Antibody Fv designs against nuclear receptor 2C2-associated protein

Target, nuclear receptor 2C2-associated protein: MTHSLVCSETLSRVSSVLNRNTRDFGKKHLFDKNEETCWNSDQGPCQWVMLEFPQCVCVSQLQIQFQGGFSSRRGRLEGSRGTEALCRIVDFYPEDNNSLQTFPVPATKLDRLKVTFEDMSDFFGRVVIYHLRVLGEKE

Starting Fv, with heavy (H:) and light (L:) chains each numbered sequentially: VH: QVQLVQSGAEVKKPGASVKVSCKASGYTITTRSQNWVRQAPGQGLEWMGDIGGDDGDTQYDKKFQGRVTMTRDTSISTAYMELSRLRSDDTAVYYCARPFIRPGDPGFSWVWGQGTTVTVSS VL: DIQMTQSPSFLSASVGDRVTITCRASQGFSTDLAWYQQKPEKAPKRLIYAVRKRDSGVPSRFSGSGSGTEFTLTISSLQPEDFATYYCQQNNGGLWTFGQGTKLEIK

Structure prediction before any mutation:
């Protein structure tokens, strides 16, 4: 049975936050289940989210809700276990709209996950994400 | 629909204090910062400071440090700006403003209150 | 401290003209730059956010451009209701800085 893997012990980092305004646009808004809050990156050719789970998990699905006009045409999912280097899992290709989009992921055991966004629809390479959900099973 | 409604106009003497309120409706103030901007007659816009929605932390422009206090009462969705030791050059219109963002909107919208005129007369 | 300098400070133009207002930041920085319109005795109204994105309901004749330390607001065909004062504004680390304003008069 798949369920959300992000919990209060999950460590997270993001590539950038617009004007370093973490209060309004910070990473916590990816997981707070509030439709009126979001992570808003600063400019750049790529943007990313890094997650470290307290225990090894098996990831099988990714769900992302962008703001249209601030989405990514290409995403890359990478993961690792323990001290191993990050390895590619899958590429995914979001549509530029406001819907919650679902991306299948080959079942992968990991304790560290990186989601990288490239080829942004925004001229300056910013991304705006209201929800990021990592689904699968705990060990 | 999100609205910011400010308290009414005030006339004060030099040396007094003023406390302006800014009530949010259609939205709770715990999710975003509340900003305060003033404008003296015939002058440009001047940022005074903000108060964080979720943490209540404040930051003030150095011009107002020591005279301004920004607070909030989350139970009634109201932010406050208090300016002490008023001088005649504090005569201005005082605005509150906050960001508003949700899916499908054009992005980082800002909602402004209607403004509160504070007159400091000797 | 960061300063925002607008040019010109005053501009007189005719209906139908193309108008350009420039905003220069004292330091290079992020892309959180906005343009505001303010009419007498009214709250400022944001026209442009994130350098080039139009706010909801803003006519297409308004456009923003620029990067680094120089930014412009363009009104492609000036209308009578565009008589106002225009401000650029940046947010740097949560601190707001406004330009001194550009007063636009219609001939």
């Amino acid at each position: 049975m798949t369920h959300s893997l992000v919990c209060s012990e999950t460590l997270s980092r993001v590539s950038s936050v617009l004007n370093r305004n973490t209060r309004d646009f910070g990473k916590k808004h990816l997981f707070d289940k509030n439709e009126e809050t979001c992570w808003n990156s600063d400019q750049g050719p790529c943007q990313w989210v890094m997650l470290e789970f307290p225990q090894c998990v098996c990831v099988s699905q990714l769900q992302i809700q962008f703001q249209g006009g601030f989405s990514s045409r290409r995403g890359r999912l990478e993961g690792s276990r323990g001290t191993e280097a990050l390895c590619r899992i899958v590429d995914f290709y979001p549509e530029d709209n406001n819907s919650l989009q679902t991306f299948p992921v080959p079942a992968t055991k990991l304790d560290r996950l990186k989601v990288t966004f490239e080829d942004m629809s925004d001229f300056f390479g910013r991304v705006v994400i209201y929800h990021l959900r990592v689904l699968g099973e705990k060990e | 629909q999100v609205q910011l409604v400010q308290s009414g106009a005030e006339v004060k003497k030099p040396g007094a204090s003023v406390k302006v309120s800014c009530k949010a409706s259609g939205y709770t103030i715990t999710t975003r910062s509340q900003n305060w901007v003033r404008q003296a007659p015939g002058q440009g816009l001047e940022w005074m400071g903000d108060i964080g929605g979720d943490d209540g932390d404040t930051q003030y422009d150095k011009k107002f440090q020591g005279r301004v206090t920004m607070t909030r009462d989350t139970s009634i969705s109201t932010a406050y700006m208090e300016l002490s030791r008023l001088r005649s050059d504090d005569t201005a219109v005082y605005y509150c403003a906050r960001p508003f963002i949700r899916p499908g909107d054009p992005g980082f919208s800002w909602v402004w209150g209607q403004g509160t005129t504070v007159t400091v007369s000797s | 401290d960061i300063q925002m300098t607008q040019s010109p400070s005053f501009l007189s133009a005719s209906v139908g003209d193309r108008v350009t207002i420039t905003c220069r930041a004292s330091q290079g920085f992020s892309t959180d730059l906005a343009w505001y319109q303010q009419k007498p005795e009214k709250a400022p109204k944001r026209l442009i956010y994130a350098v080039r994105k139009r706010d909801s309901g803003v006519p297409s004749r308004f456009s923003g451009s620029g990067s680094g330390t120089e930014f412009t607001l363009t009104i492609s065909s000036l209308q009578p209701e565009d008589f106002a004062t225009y401000y650029c504004q940046q947010n740097n680390g949560g601190l707001w800085t406004f330009g001194q304003g550009t007063k636009l008069e219609i001939k």

All structures and binding changes here are computational predictions, not experimental observations.

1. H:S33→T, H:I51→V and L:A50→G in the starting Fv: a probable impairment of predicted binding. These swaps make small changes in size in CDR-H1, CDR-H2 and CDR-L2. Neither design can be placed reliably on the target, so contacts cannot explain the difference. The starting Fv remains the parent.

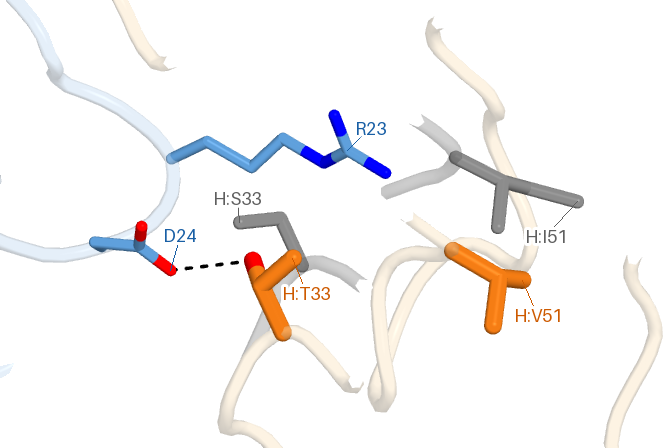
H:S33→T and H:I51→V, with old side chains gray, new ones orange, and target R23 and D24 blue. Here and below, any dashes link polar atoms that lie close in one sampled model; the discussion ignores those that don't recur across predictions.

2. Predicted binding after H:T31→A, H:D55→E, L:T31→S and L:N92→R is stronger. A credible pose emerges, with L:S31 against target F124 and H:A31 grazing N34, E36 and T37 (target residues carry no prefix). H:E55 has no lasting contact, and L:R92 lies near the similarly charged R20. Trimming the threonines may allow a closer approach, but no swap is isolated. This design becomes the parent.

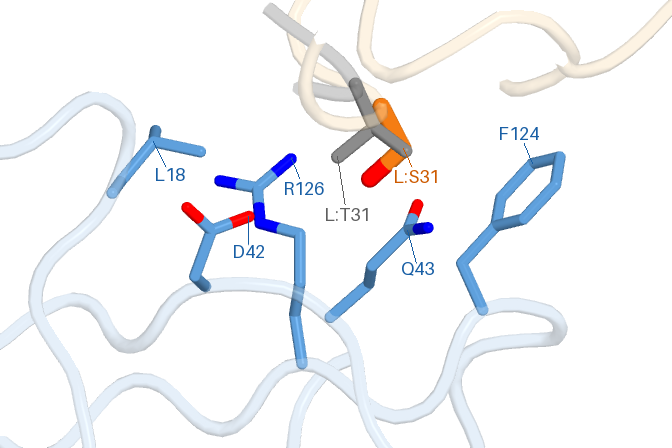
L:T31→S with target L18, D42, Q43, F124 and R126.

3. When H:D54→W, H:R102→V, L:S30→Q and L:A50→L enter the parent, modelled binding declines sharply. In the parent, H:D54 forms a salt bridge with K28, the H:R102 backbone hydrogen-bonds to Y130, L:S30 bonds to N19, and L:A50 rests on F70. The variant has no dependable pose. Losing the charge pair or crowding F70 could each contribute, and the swaps are dropped.

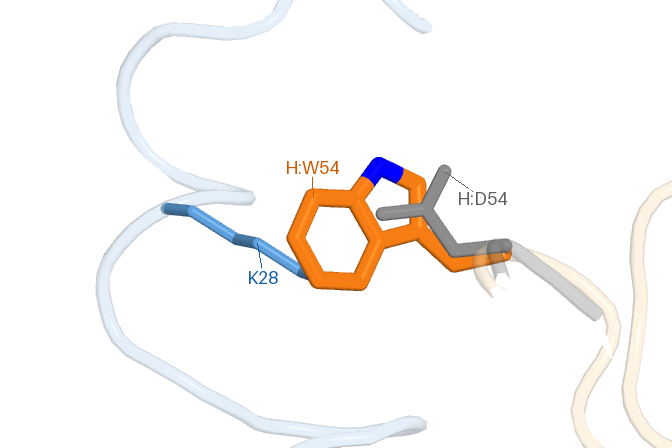
H:D54→W with target K28, the variant overlaid on the earlier pose.

4. The design with H:R32→P and H:R102→I is classed as strongly reducing predicted affinity. The parent's H:R32 hydrogen-bonds to the backbone of D24 and E36. Proline cannot donate such bonds and may distort CDR-H1, while branched isoleucine could disturb the H:102 backbone where it meets Y130. With no reliable placement for the variant, both remain inferences. The parent stands.

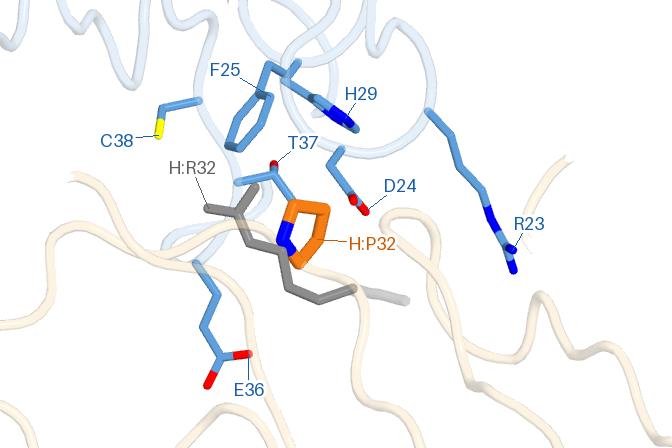
H:R32→P with target D24, F25, E36 and their neighbours.

5. The H:G104→N, H:P106→S and L:G94→Y design is predicted to engage the target less strongly than the parent. The original contacts are faint: H:G104 with N98, H:P106 with Q67, and L:G94 with N19 and N21. The pose becomes uncertain after the swaps. Since each replaces glycine or proline, altered loop shape is a plausible cause. None is kept.

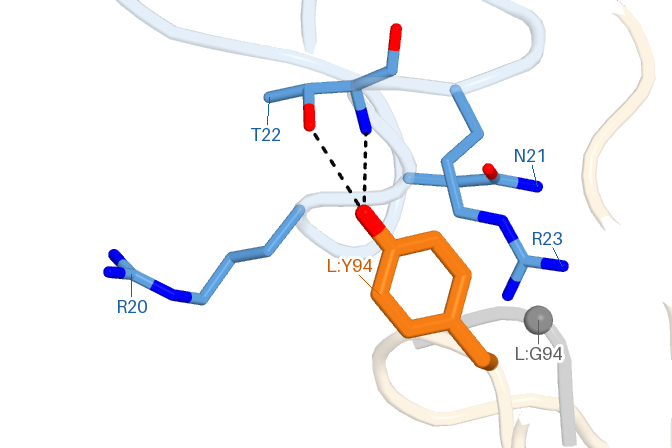
L:G94→Y with target R20, N21, T22 and R23.

6. It seems from the prediction that the H:Y27→F and H:D105→P design binds more strongly than the parent. Either ring at H:27 only skims E36. H:P105 brushes N98, where aspartate had no stable partner, and H:P103 and L:S67 gain packing against E35 and F124 respectively. Proline may shape CDR-H3 favorably, or shedding a negative charge may suit the acidic E35 and E36. Both swaps carry forward.

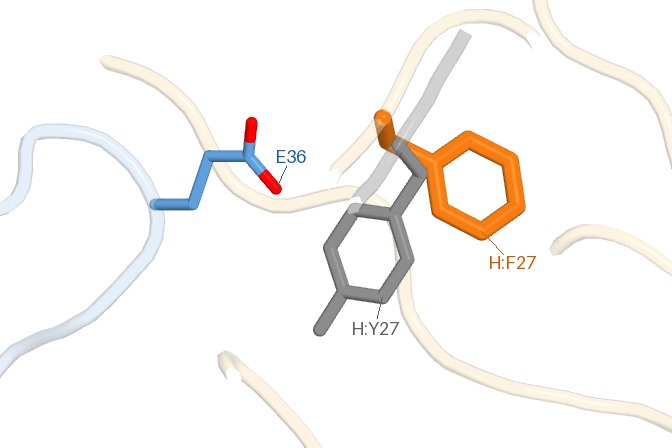
H:Y27→F with target E36.

7. H:I29→L, H:R32→L and L:S30→V together: a probable improvement in computed binding. H:L32 keeps arginine's packing against D24 but not F25, and H:29 stays out of contact. H:I101 now reaches E36, and the H:G104 backbone bonds to Q67. The light chain gives up hydrogen bonds to N19, Q43 and R126, along with L:A50's contact with F70. The CDR-H3 gains may outweigh these losses, and this design is the new parent.

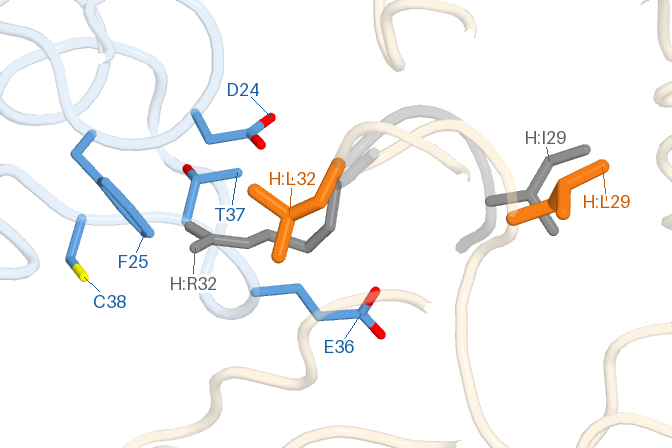
H:R32→L and H:I29→L with target D24, F25, E36, T37 and C38.

8. Binding after H:S33→Y, H:G107→I, H:F108→Y and L:G94→T is predicted to be much weaker. The parent's H:S33 bonds to D24 through both backbone and side chain, and H:F108 lies against F25. H:G107 grazes Q67 and Y130, as L:G94 does N21. Every swap adds bulk and no convincing pose survives, which suggests crowding. All are discarded.

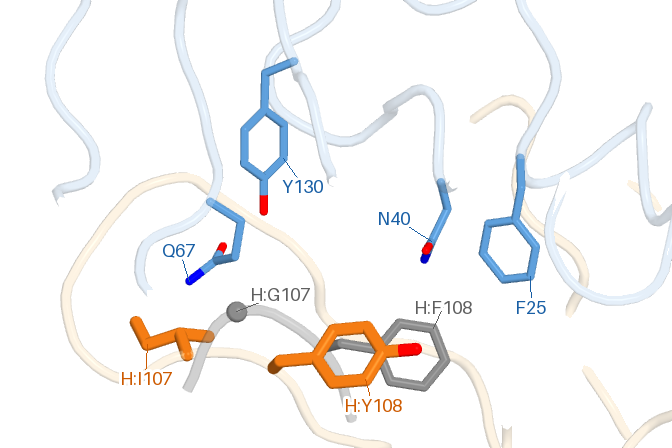
H:G107→I and H:F108→Y with target F25, N40, Q67 and Y130.

9. When H:P106→G and L:K53→R are introduced, predicted binding improves. Neither residue at H:106 holds a target contact. L:R53 retains lysine's packing against F70 and salt bridge with D122, though it approaches the positive R126. L:R92 gains packing against R20, while light-chain contacts with L18, F123 and F124 disappear. These mixed changes do not clearly explain the gain. Both swaps join the parent.

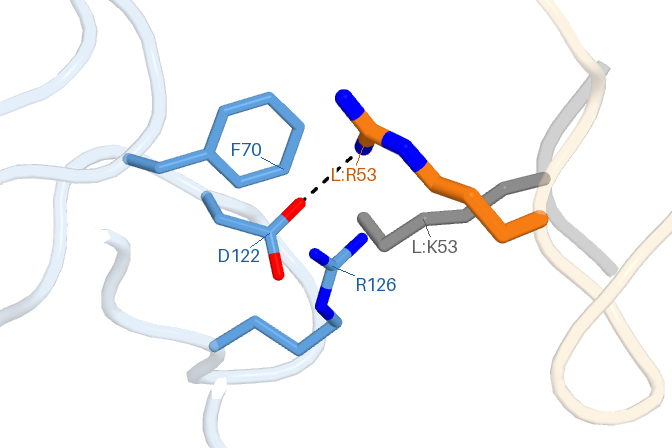
L:K53→R with target F70, D122 and R126, the earlier binder overlaid on the variant's pose.

10. For H:P99→R with H:I101→R, the prediction is a large reduction in affinity. H:P99 only skims D24, but H:I101 nestles among F25, E36, T37, C38 and Y130. The variant cannot be positioned with confidence. Long, charged side chains probably fit this partly hydrophobic patch poorly, and the parent is unchanged.

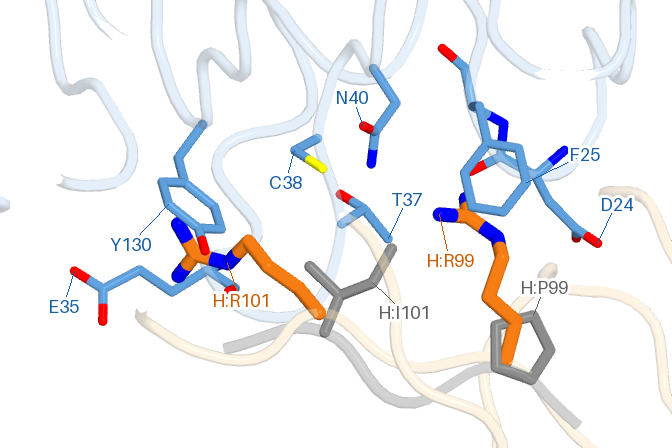
H:I101→R and H:P99→R with target D24, F25, C38 and Y130, overlaid on the earlier pose.

11. The H:F27→Y and H:P99→R design is expected to engage the target far less strongly than the parent. H:27 still grazes E36, and H:R99 meets F25. New contacts appear, including a salt bridge from H:R98 to E36, but H:T28 loses its hydrogen bonds to E36 and H:L32 leaves D24. Replacing proline may shift how the heavy-chain loops sit. Neither swap is retained.

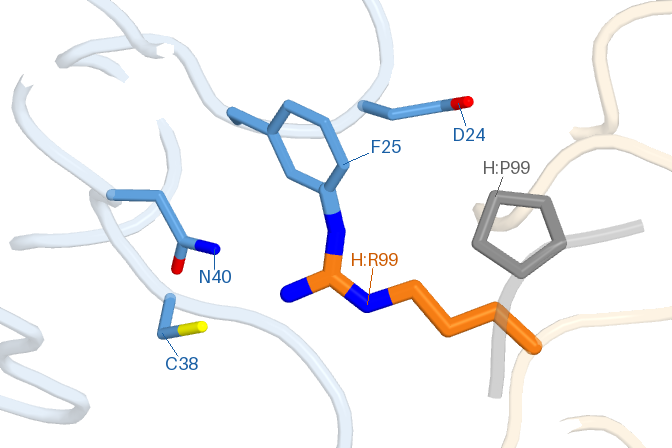
H:P99→R with target D24, F25, C38 and N40.

12. The H:F27→Y and L:F29→I design seems, as modelled, to bind about as strongly as the parent. H:Y27 lies against E36 and bonds to its backbone, while H:T28 loses its backbone bond to that residue, perhaps an even trade. L:29 has no persistent contact either way. The parent stays, and the apparent tolerance of tyrosine points to H:P99→R as the main liability in design 11.

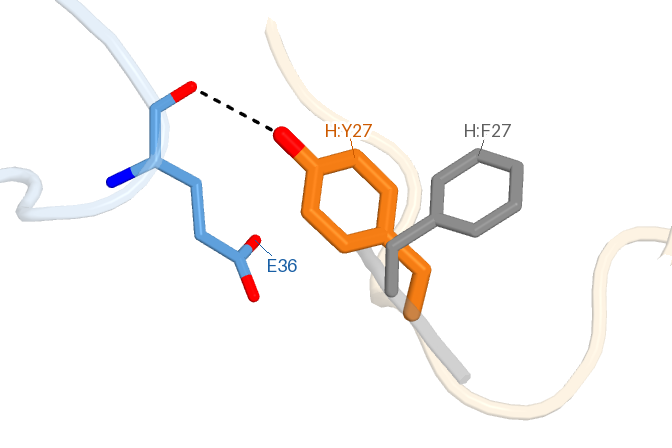
H:F27→Y with target E36.

13. H:T28→S plus H:I101→R: a probable impairment of modelled binding. Serine keeps the backbone bond to E36 but loses threonine's side-chain bond. H:R101 still contacts F25 and C38 and adds a hydrogen bond to N40, yet gives up E36, T37 and Y130. New polar contacts, including one from the H:G107 backbone to Y130, apparently fail to compensate. The swaps are dropped.

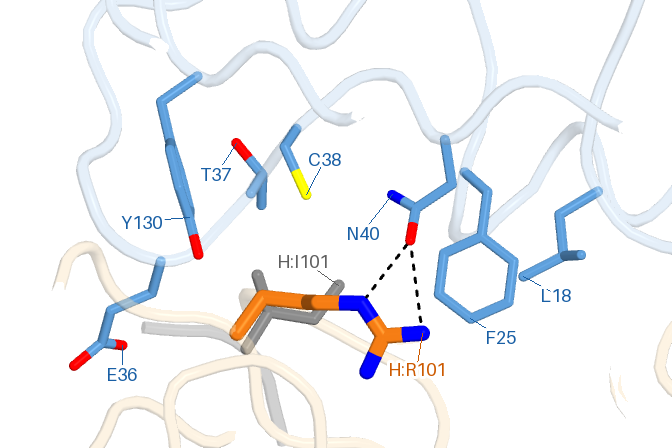
H:I101→R with target F25, E36, T37, C38, N40 and Y130.

14. Computed binding after H:T28→S and H:P99→R is far weaker. H:S28 again keeps only its backbone bond to E36. H:R99 settles against F25 while H:I101 loses that contact, suggesting competition in this pose. Every design containing H:P99→R falls steeply whatever accompanies it, which implicates this swap although it is never tested alone. The parent stands.

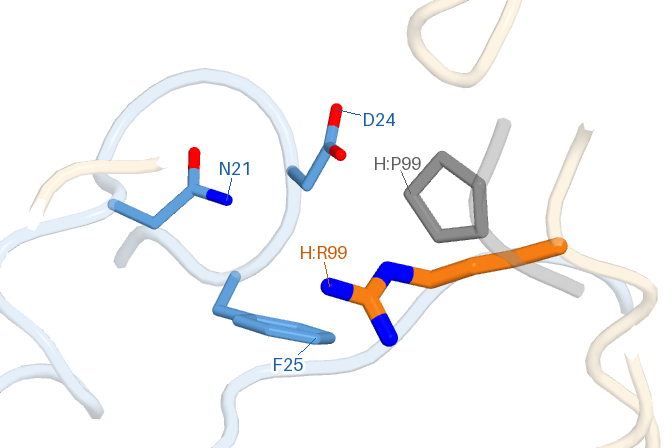
H:P99→R with target N21, D24 and F25.

15. When H:P103→D, H:G104→S and L:D32→S enter the parent, predicted binding declines greatly. H:103 loses its packing against E35 and Y130, and H:104 its backbone bonds to Q67 and N98. L:S32 removes an acid from beside D42 but only brushes N19, where aspartate packed. Repulsion between H:D103 and E35, or a reshaped CDR-H3, could explain the loss. None is carried forward.

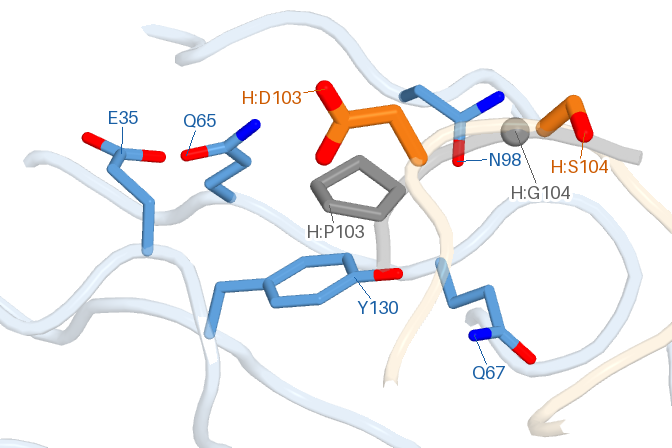
H:P103→D and H:G104→S with target E35, Q65, Q67, N98 and Y130.

The best overall is design 9, which also carries the swaps from designs 2, 6 and 7: VH: QVQLVQSGAEVKKPGASVKVSCKASGFTLTALSQNWVRQAPGQGLEWMGDIGGDEGDTQYDKKFQGRVTMTRDTSISTAYMELSRLRSDDTAVYYCARPFIRPGPGGFSWVWGQGTTVTVSS VL: DIQMTQSPSFLSASVGDRVTITCRASQGFVSDLAWYQQKPEKAPKRLIYAVRRRDSGVPSRFSGSGSGTEFTLTISSLQPEDFATYYCQQNRGGLWTFGQGTKLEIK

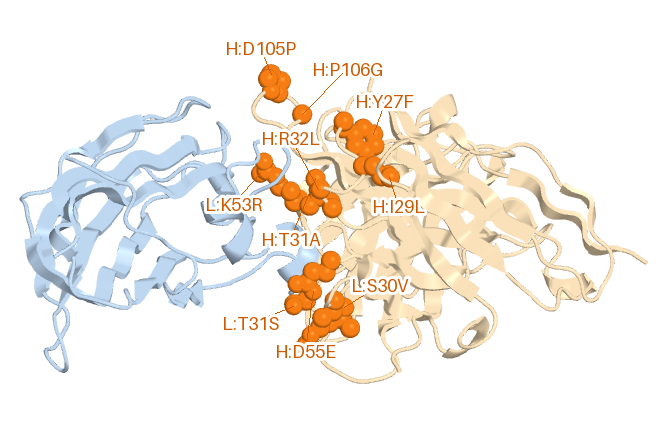
The final complex, with the target pale blue, the binder pale orange, and side chains that differ from the start as orange spheres.

This Fv is predicted to bind far better than the start, with moderate confidence in its interface. Its gains come from grouped swaps, so no single one can take the credit.

The predictions favor a hydrophobic CDR-H3 centre: H:I101 and H:F108 against F25, H:P103 against E35 and Y130, and glycine at H:104 offering its backbone to Q67 and N98. Around it they favor small hydroxyl side chains, with H:T28 bonding to E36 and H:S33 to D24, beside H:L32 on D24 and T37. Complementary charges complete the heavy-chain surface, with H:D50 and H:D57 facing R23, H:D54 facing K28, and H:R102 facing E36. In the light chain, long basic residues suit CDR-L2, where L:R53 spans F70 and D122 and L:R52 rests on F124.

The predictions disfavor arginine at H:101 and especially in place of H:P99. Less certainly, because those swaps come in groups, they disfavor added bulk at H:33, H:54 and H:107, branched hydrophobic residues at H:102, proline at H:32, and polar replacements for H:P103 or H:G104.